# Substitutions in a minibinder against lipoprotein LppJ

Target, lipoprotein LppJ from Mycobacteriaceae: MFSGGSAAGLEGPEMTDEQTRAQVVEPAKRIVRSAGLNLIGAAFRFASCTDQIAPPFRGRVGMGFTFPADVDKQAYLEQIVAAMVDDGWIDGPPPGKRPHGRVLHMGGVMAIVAANPDYPDRGYIQILGECRNTGDHTHDSEVIVDELTG

Starting design, a 65-residue minibinder: MSEEEKILRELKKALKNNIKFLEAAGLPGMVKIYKEAFEKVKDDPEKAEKLLKIINKSQNRLPDA

This is the structural model for those sequences.
């Protein structure tokens, strides 16, 4: 492969902040639309790929949603998964990852879909991008629920 | 500043950032779990460093339901 970024500990060629954000926010928009999610909230942040707050970083989206009234929650989660598979996601973890919960991936992007154990009528989706951003990011999370629902 | 003080400072920062993310994502229930974990480890630098590493890495996954 001709990716110089891999030699520097990156998972591929370097990405700008804007590309890093788009790598996870754009799939999040598609999931919300295709699965018809009723979002409670959503956030974006850069997440360090190390056990320190240090480069490289990846994009991270978290979004909370409600289950429709009188729905079988496991069946509803499977509907979300089916919508994602129809959109090109592969059911299952990417190679070399050990996430918890129901996992799908598409290219270098991973999604985790789960019920929220603290709120029985809520679910959660997390989307994680590739470790290809070398910026130094210590800033706060960005609220994105309006962007995902607009 | 001592290594112990540096670890505690970084842990508080990591917790603050993660709490803000969870609140913005509509998941305030997880905030309590992180706050309780901090109280258990804040006086033990080795455990505090382990929690810091967990927080920094485990932002890549959600707890199982």
């Amino acid at each position: 492969m001709f990716s110089g970024g891999s030699a520097a500990g990156l998972e591929g060629p370097e990405m700008t902040d804007e590309q890093t954000r788009a790598q996870v926010v754009e799939p999040a928009k598609r999931i919300v639309r295709s699965a018809g999610l009723n979002l409670i909230g959503a956030a974006f942040r850069f997440a360090s790929c190390t056990d320190q707050i240090a480069p490289p970083f990846r994009g991270r989206v978290g979004m909370g949603f409600t289950f429709p009234a009188d729905v079988d929650k496991q069946a509803y989660l499977e509907q979300i998964v089916a919508a994602m598979v129809d959109d090109g996601w592969i059911d299952g973890p990417p190679p070399g990852k050990r996430p918890h919960g129901r996992v799908l991936h598409m290219g270098g992007v991973m999604a985790i879909v789960a019920a929220n154990p603290d709120y029985p009528d809520r679910g959660y989706i997390q989307i994680l991008g590739e470790c290809r951003n070398t910026g130094d990011h210590t800033h706060d999370s960005e609220v994105i629920v309006d962007e995902l629902t607009g | 500043m001592s290594e112990e003080e540096k670890i505690l400072r970084e842990l508080k920062k990591a917790l603050k950032n993660n709490i803000k993310f969870l609140e913005a994502a509509g998941l305030p229930g997880m905030v309590k779990i992180y706050k309780e974990a901090f109280e258990k480890v804040k006086d033990d630098p080795e455990k505090a460093e382990k929690l810091l590493k967990i927080i920094n890495k485990s932002q890549n996954r959600l707890p199982d339901a």

Each effect reported here rests on how a structure prediction model scored the interface, so structures and outcomes alike were computed, not measured.

The site was a set of target strands bordered by loops. Binder helix 1 lay across the strands, where small target residues (A42, A43, G62, G64) sat beside two arginines, R45 and R60. The binder loop after this helix reached target Y124. Helix 3 met the target loop around D51, and the binder's tail touched target H100 and I112.

## Round 1: A25M

In helix 1, A25 rested against target G62 and shared a backbone hydrogen bond with G64. Replacing it with methionine was predicted to boost binding, and the substitution was kept.

The pose shifted, with M25 touching target G62, Y124 and Q126, and binder N17 gaining hydrogen bonds to target S141. Glycine leaves open space on the face of a strand, and the long, flexible methionine probably filled some of it.

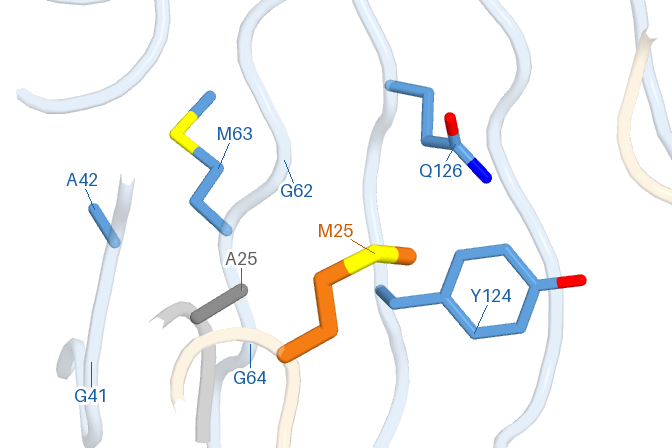
A25M near target G62, G64, Y124 and Q126, with the old side chain in gray, the new one in orange and target residues in blue. These views use one predicted model apiece and draw its polar contacts as dashes; a bond that most other predictions lack is treated as absent in the text.

## Round 2: F21W and L27I

F21, in helix 1, lay against target A43, R45, R60, V61, G62 and S141, while L27 in the following loop touched target P117. With tryptophan and isoleucine in their places, the variant scored below the best design so far and was dropped.

W21 covered much the same patch, but I27 only grazed target N116 and Y119, and binder A24 lost contact with target A43. The larger ring may have nudged the helix, or the branched isoleucine may have fitted the loop poorly.

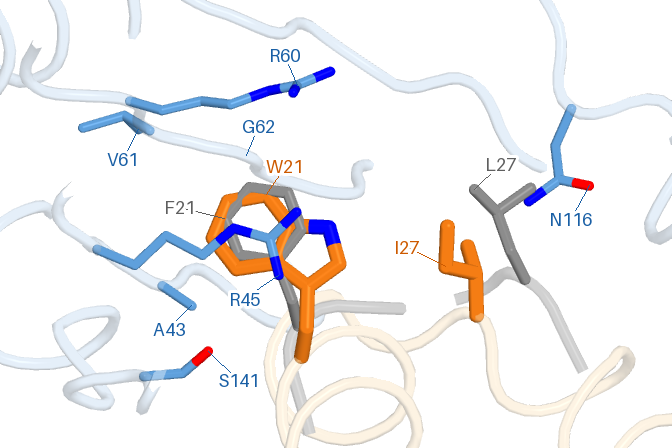
F21W and L27I with target A43, R45, R60, G62 and N116.

## Round 3: F21Y and G26L

This round added a hydroxyl to the F21 ring on the target strands and put leucine at G26, a loop residue whose backbone hydrogen-bonded to target N116. Predicted affinity fell, and neither substitution was retained.

Y21 formed hydrogen bonds to target R60, Q126 and the G62 backbone, and L26 reached target I40, G64, Y119 and R122. These added contacts did not explain the loss. Burying a hydroxyl or giving up glycine's backbone freedom could have outweighed them.

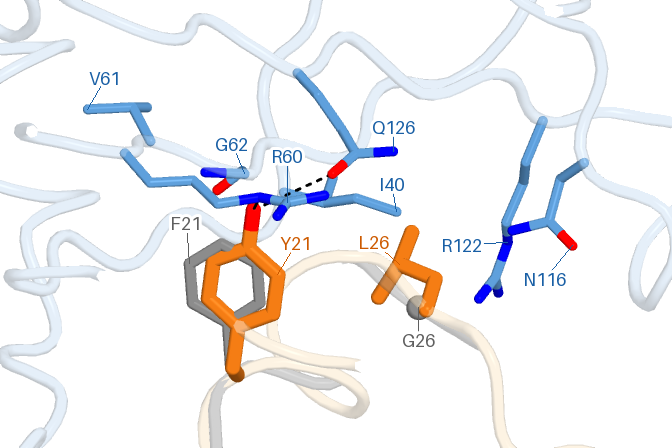
F21Y and G26L among target I40, R60, G62, N116, R122 and Q126.

## Round 4: L27H

Loop residue L27, which touched target P117, became histidine. The variant ranked lower, so leucine stayed.

H27 made only glancing contact with target N116, P117 and Y124. Although some contacts appeared elsewhere, binder P28 and G29 both let go of target D118. A polar ring probably seated this loop less well than leucine did.

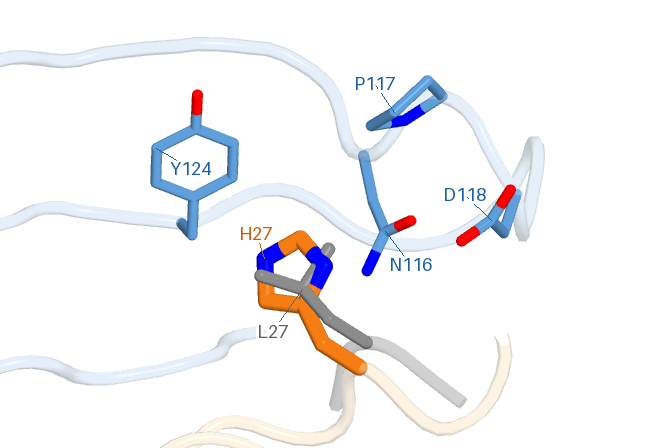
L27H beside target N116, P117, D118 and Y124.

## Round 5: F21L and A24G

Two helix 1 side chains were made smaller: F21, lying between target A43, R45 and R60, and A24, resting on target A42 and A43. The pair scored far below the best design so far and was discarded.

The binder could no longer be placed reliably, leaving no new contacts to interpret. Leucine lacks the broad aromatic face and glycine tends to destabilize helices, so either substitution or both could have been responsible.

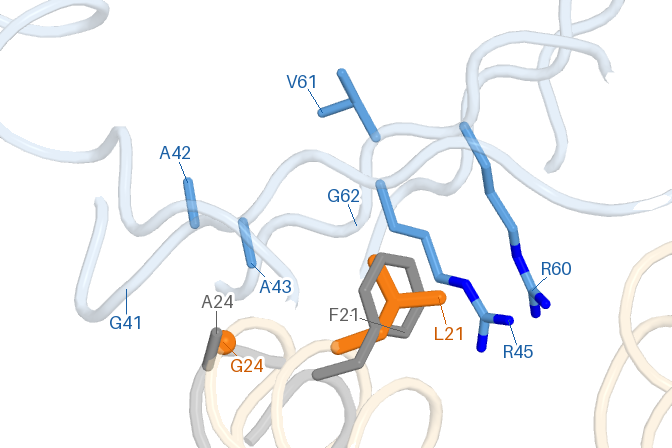
F21L and A24G with target A42, A43, R45, R60 and G62.

## Round 6: A24F

The methyl group of A24, set against target A42 and A43, was extended by a phenyl ring. This was predicted to diminish binding, and alanine remained.

The modelled pose was too uncertain to show where the ring went. Helix 1 had passed close to the target strand here, so a lack of room was the likely cause.

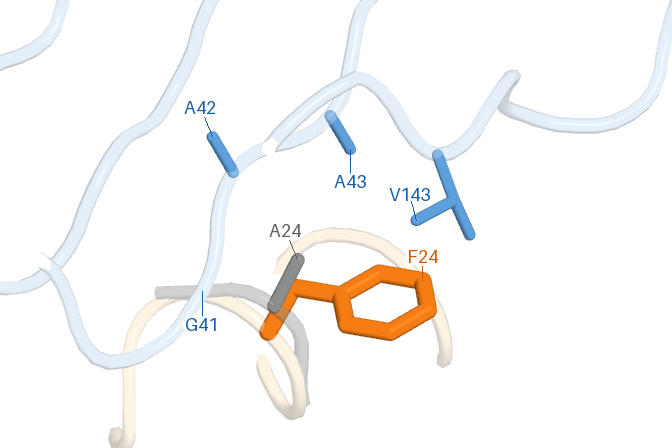
A24F near target G41, A42, A43 and V143.

## Round 7: N17D

N17 in helix 1 touched target D140 and hydrogen-bonded to S141. With aspartate there, predicted affinity rose, and the variant became the best design so far.

D17 formed a salt bridge with target R45, leaned on H139, and hydrogen-bonded to S141 and the backbones of D140 and S141. Binder Q59 also gained contact with target I53. Aspartate has nearly the shape of asparagine, so the benefit probably came from its charge, which complemented the arginine while still accepting hydrogen bonds from the loop.

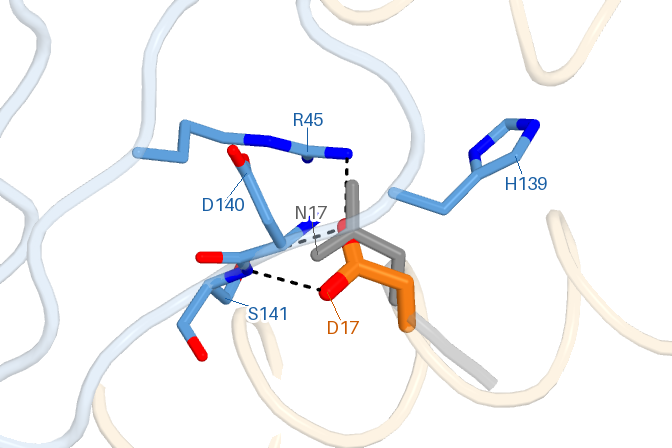
N17D with target R45, H139, D140 and S141.

## Round 8: S58P

S58, late in helix 3, only brushed target R60. Proline at this position ranked lower and was not kept.

P58 touched target C49, but binder K57 lost target D51, and binder Q59 lost both target I53 and a hydrogen bond to the S48 backbone. Proline cannot donate a helical hydrogen bond and may have distorted this turn, displacing its neighbours.

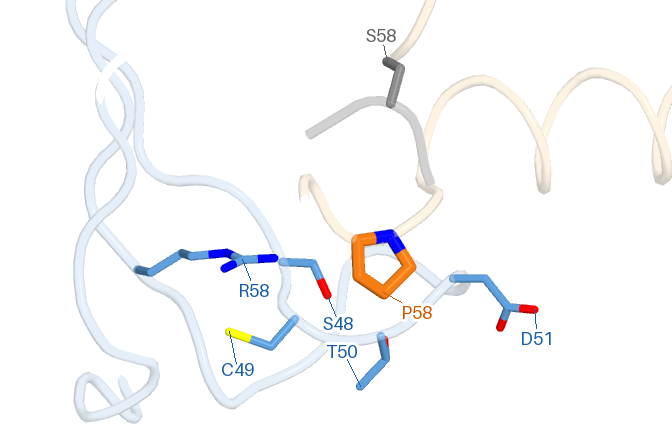
S58P near target S48, C49 and D51, with the old binder laid onto the new pose.

## Round 9: P28E and N56Y

P28 in helix 2 lay against target D118 and Y119, and N56 in helix 3 touched target I53. Changing them to glutamate and tyrosine gave a variant that scored above the best design so far. Both substitutions were carried forward.

E28 stayed on target Y119 and added a salt bridge to R122, while Y56 remained on target I53. The new charge pair could have helped, as could a larger aromatic surface against the isoleucine, but neither substitution was tried alone.

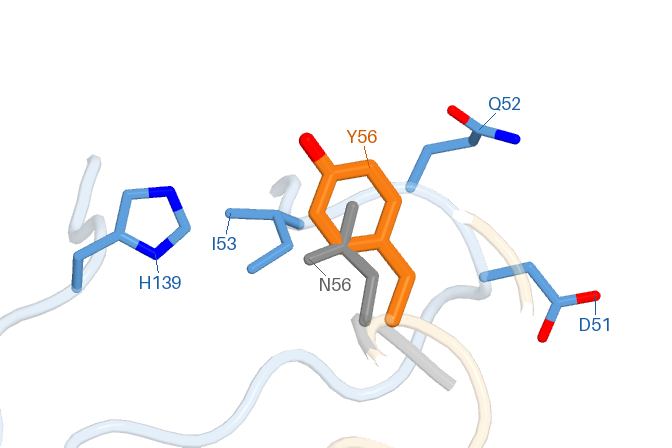
N56Y beside target D51, Q52, I53 and H139.

## Round 10: I19V

I19 in helix 1 had no lasting contact with the target and was shortened to valine. Predicted binding was essentially unchanged, and isoleucine stayed.

V19 did not engage the target either, which probably explained why one methyl group mattered so little.

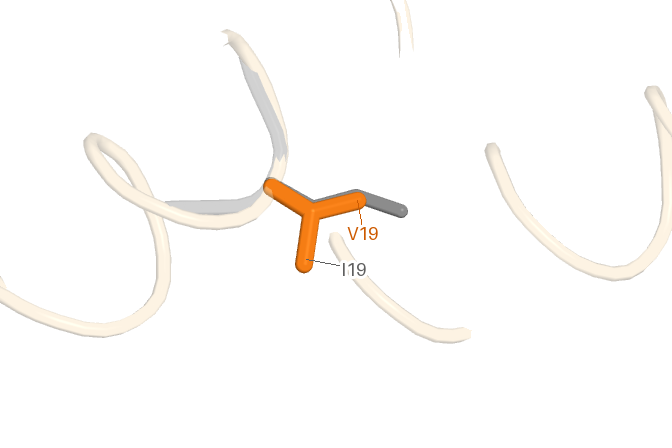
I19V, with no target residue near enough to be drawn.

## Round 11: Q59M

In helix 3, Q59 rested on target R45 and hydrogen-bonded through its backbone to target R60. The methionine variant ranked about level with the best design so far and was not adopted.

M59 kept both contacts, and its backbone also bonded to target R45. Binder N60 gained hydrogen bonds to the target backbone at S48 and Q52 but left C49, and binder K57 left target D51. The gains and losses may have cancelled.

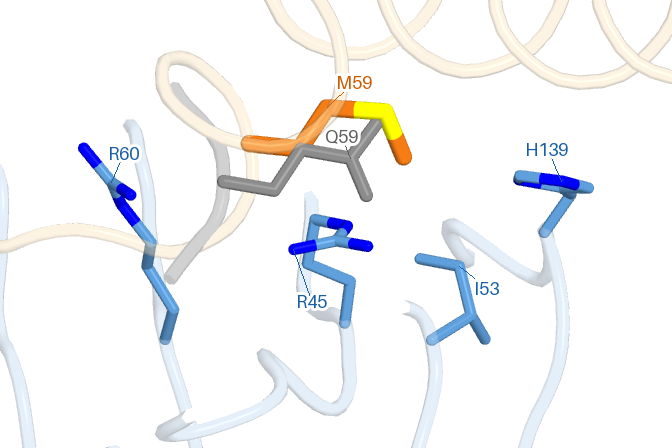
Q59M with target R45, I53, R60 and H139.

## Round 12: N18Q

N18 in helix 1, just within reach of target R45, was lengthened to glutamine. Predicted affinity held roughly steady, so asparagine was retained.

Q18 made a hydrogen bond to target R45. Such a bond may gain little once it has displaced water and restrained a flexible side chain.

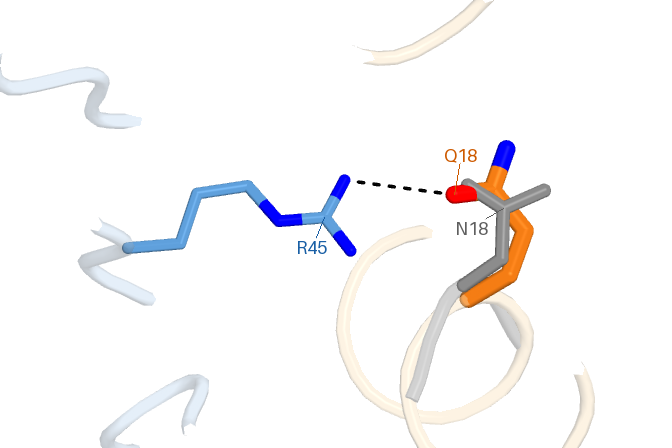
N18Q next to target R45.

## Round 13: K20L

K20 in helix 1 lay along target S141 and hydrogen-bonded to its backbone. Leucine scored about the same and was not carried forward.

L20 gave up that bond and touched target S141 and V143, while the backbone hydrogen bond of binder A24 moved from target A42 to G64. A polar contact seemed to have been traded for a nonpolar one of similar worth.

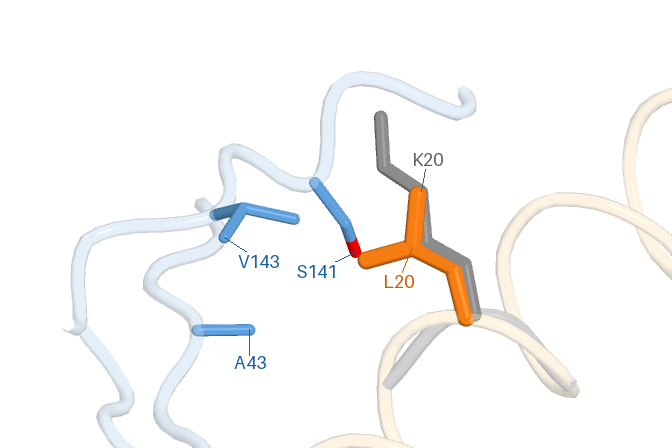
K20L near target A43, S141 and V143.

## Round 14: Q59M and L62P

Methionine again replaced Q59, beside target R45 and R60, and proline replaced L62, a tail residue lying on target M110 and L128. The combination ranked higher, and both substitutions were kept.

P62 occupied the same hydrophobic patch. Binder M59 and N60 made the hydrogen bonds seen in round 11, and the backbone of binder S58 gained one to target R60. Because Q59M alone had been neutral in the same design, the gain pointed to L62P, by itself or together with M59. Proline may have stiffened the tail in a shape that suited the target.

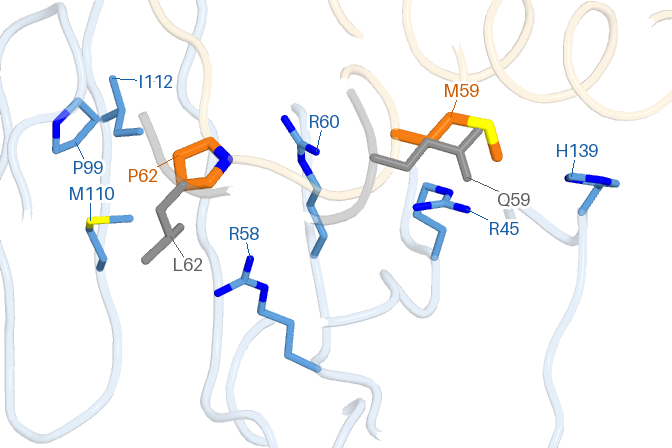
Q59M and L62P with target R45, R60, P99, M110 and I112.

## Round 15: A24E and K57R

A24 sat on target A42 and A43, sharing a backbone hydrogen bond with A42, and K57 in helix 3 touched target D51. With glutamate and arginine at these positions, predicted affinity fell sharply, and the pair was rejected.

The binder shifted: E24 kept the backbone bond and reached target S141 and V143, while R57 lay against target H100. Binder D17 lost its salt bridge to target R45, and binder E10 its hydrogen bond to target H139. Crowding at position 24 would agree with round 6, although a cost from K57R could not be excluded.

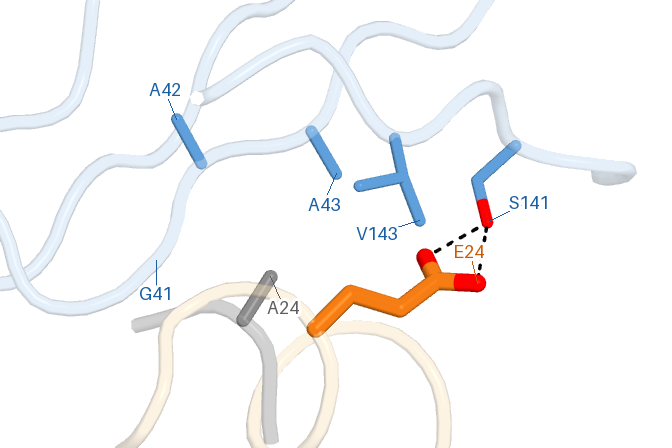
A24E among target A42, A43, S141 and V143.

## Round 16: A24P

A24, still against target A42 and A43, was changed to proline. The substitution was predicted to leave binding about the same, and alanine stayed.

P24 touched target G41, A42 and A43, with its backbone hydrogen bond now going to G41. Its compact ring apparently fitted where phenylalanine had not.

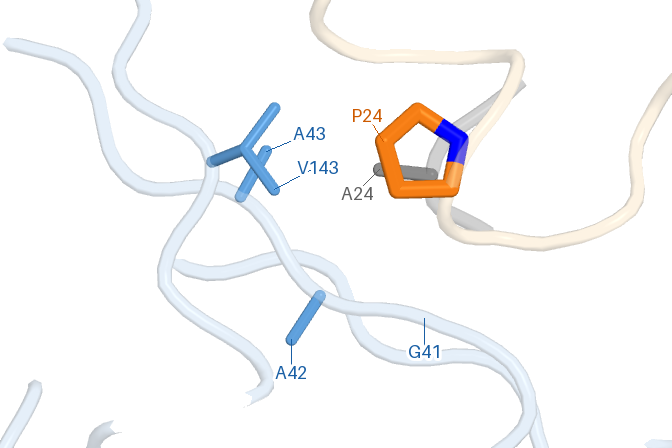
A24P beside target G41, A42, A43 and V143.

## The best design overall

The design from round 14 ranked far higher than the start and had a confidently predicted interface. It carried N17D, A25M, P28E, N56Y, Q59M and L62P.

Final sequence: MSEEEKILRELKKALKDNIKFLEAMGLEGMVKIYKEAFEKVKDDPEKAEKLLKIIYKSMNRPPDA

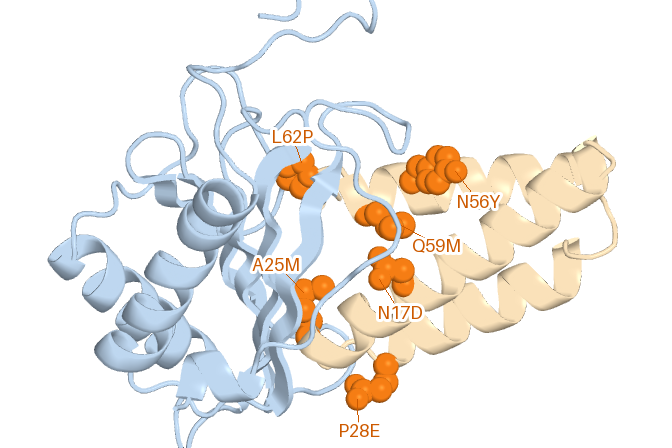
The whole final complex, with the target in pale blue, the binder in pale orange and side chains that differ from the start as orange spheres.

## What LppJ wants from a binder

The predictions favored a helix laid closely across the target strands. Binder position 21 did best with phenylalanine against target A43, R45 and R60 through G62, although its alternatives were only tried alongside other substitutions. Position 24 suited a compact residue, alanine or proline, and position 25 a long, nonpolar methionine reaching target Y124 and Q126. At position 17, aspartate was favored, linking target R45 to the loop around S141.

Around this core, the favored design kept binder G26 and L27 in the loop. Glutamate at 28 facing target R122 and tyrosine at 56 on target I53 were supported as a pair. Binder residues 58 to 61 supplied hydrogen bonds, largely through their backbones, and proline at 62, tried together with M59, covered target M110 and L128.

The predictions argued against bulk at binder position 24, histidine at 27 and proline at 58, and most strongly against the pairs F21L with A24G and A24E with K57R. The substitutions tried at 18, 19 and 20 made little difference to predicted binding, even where they added a contact.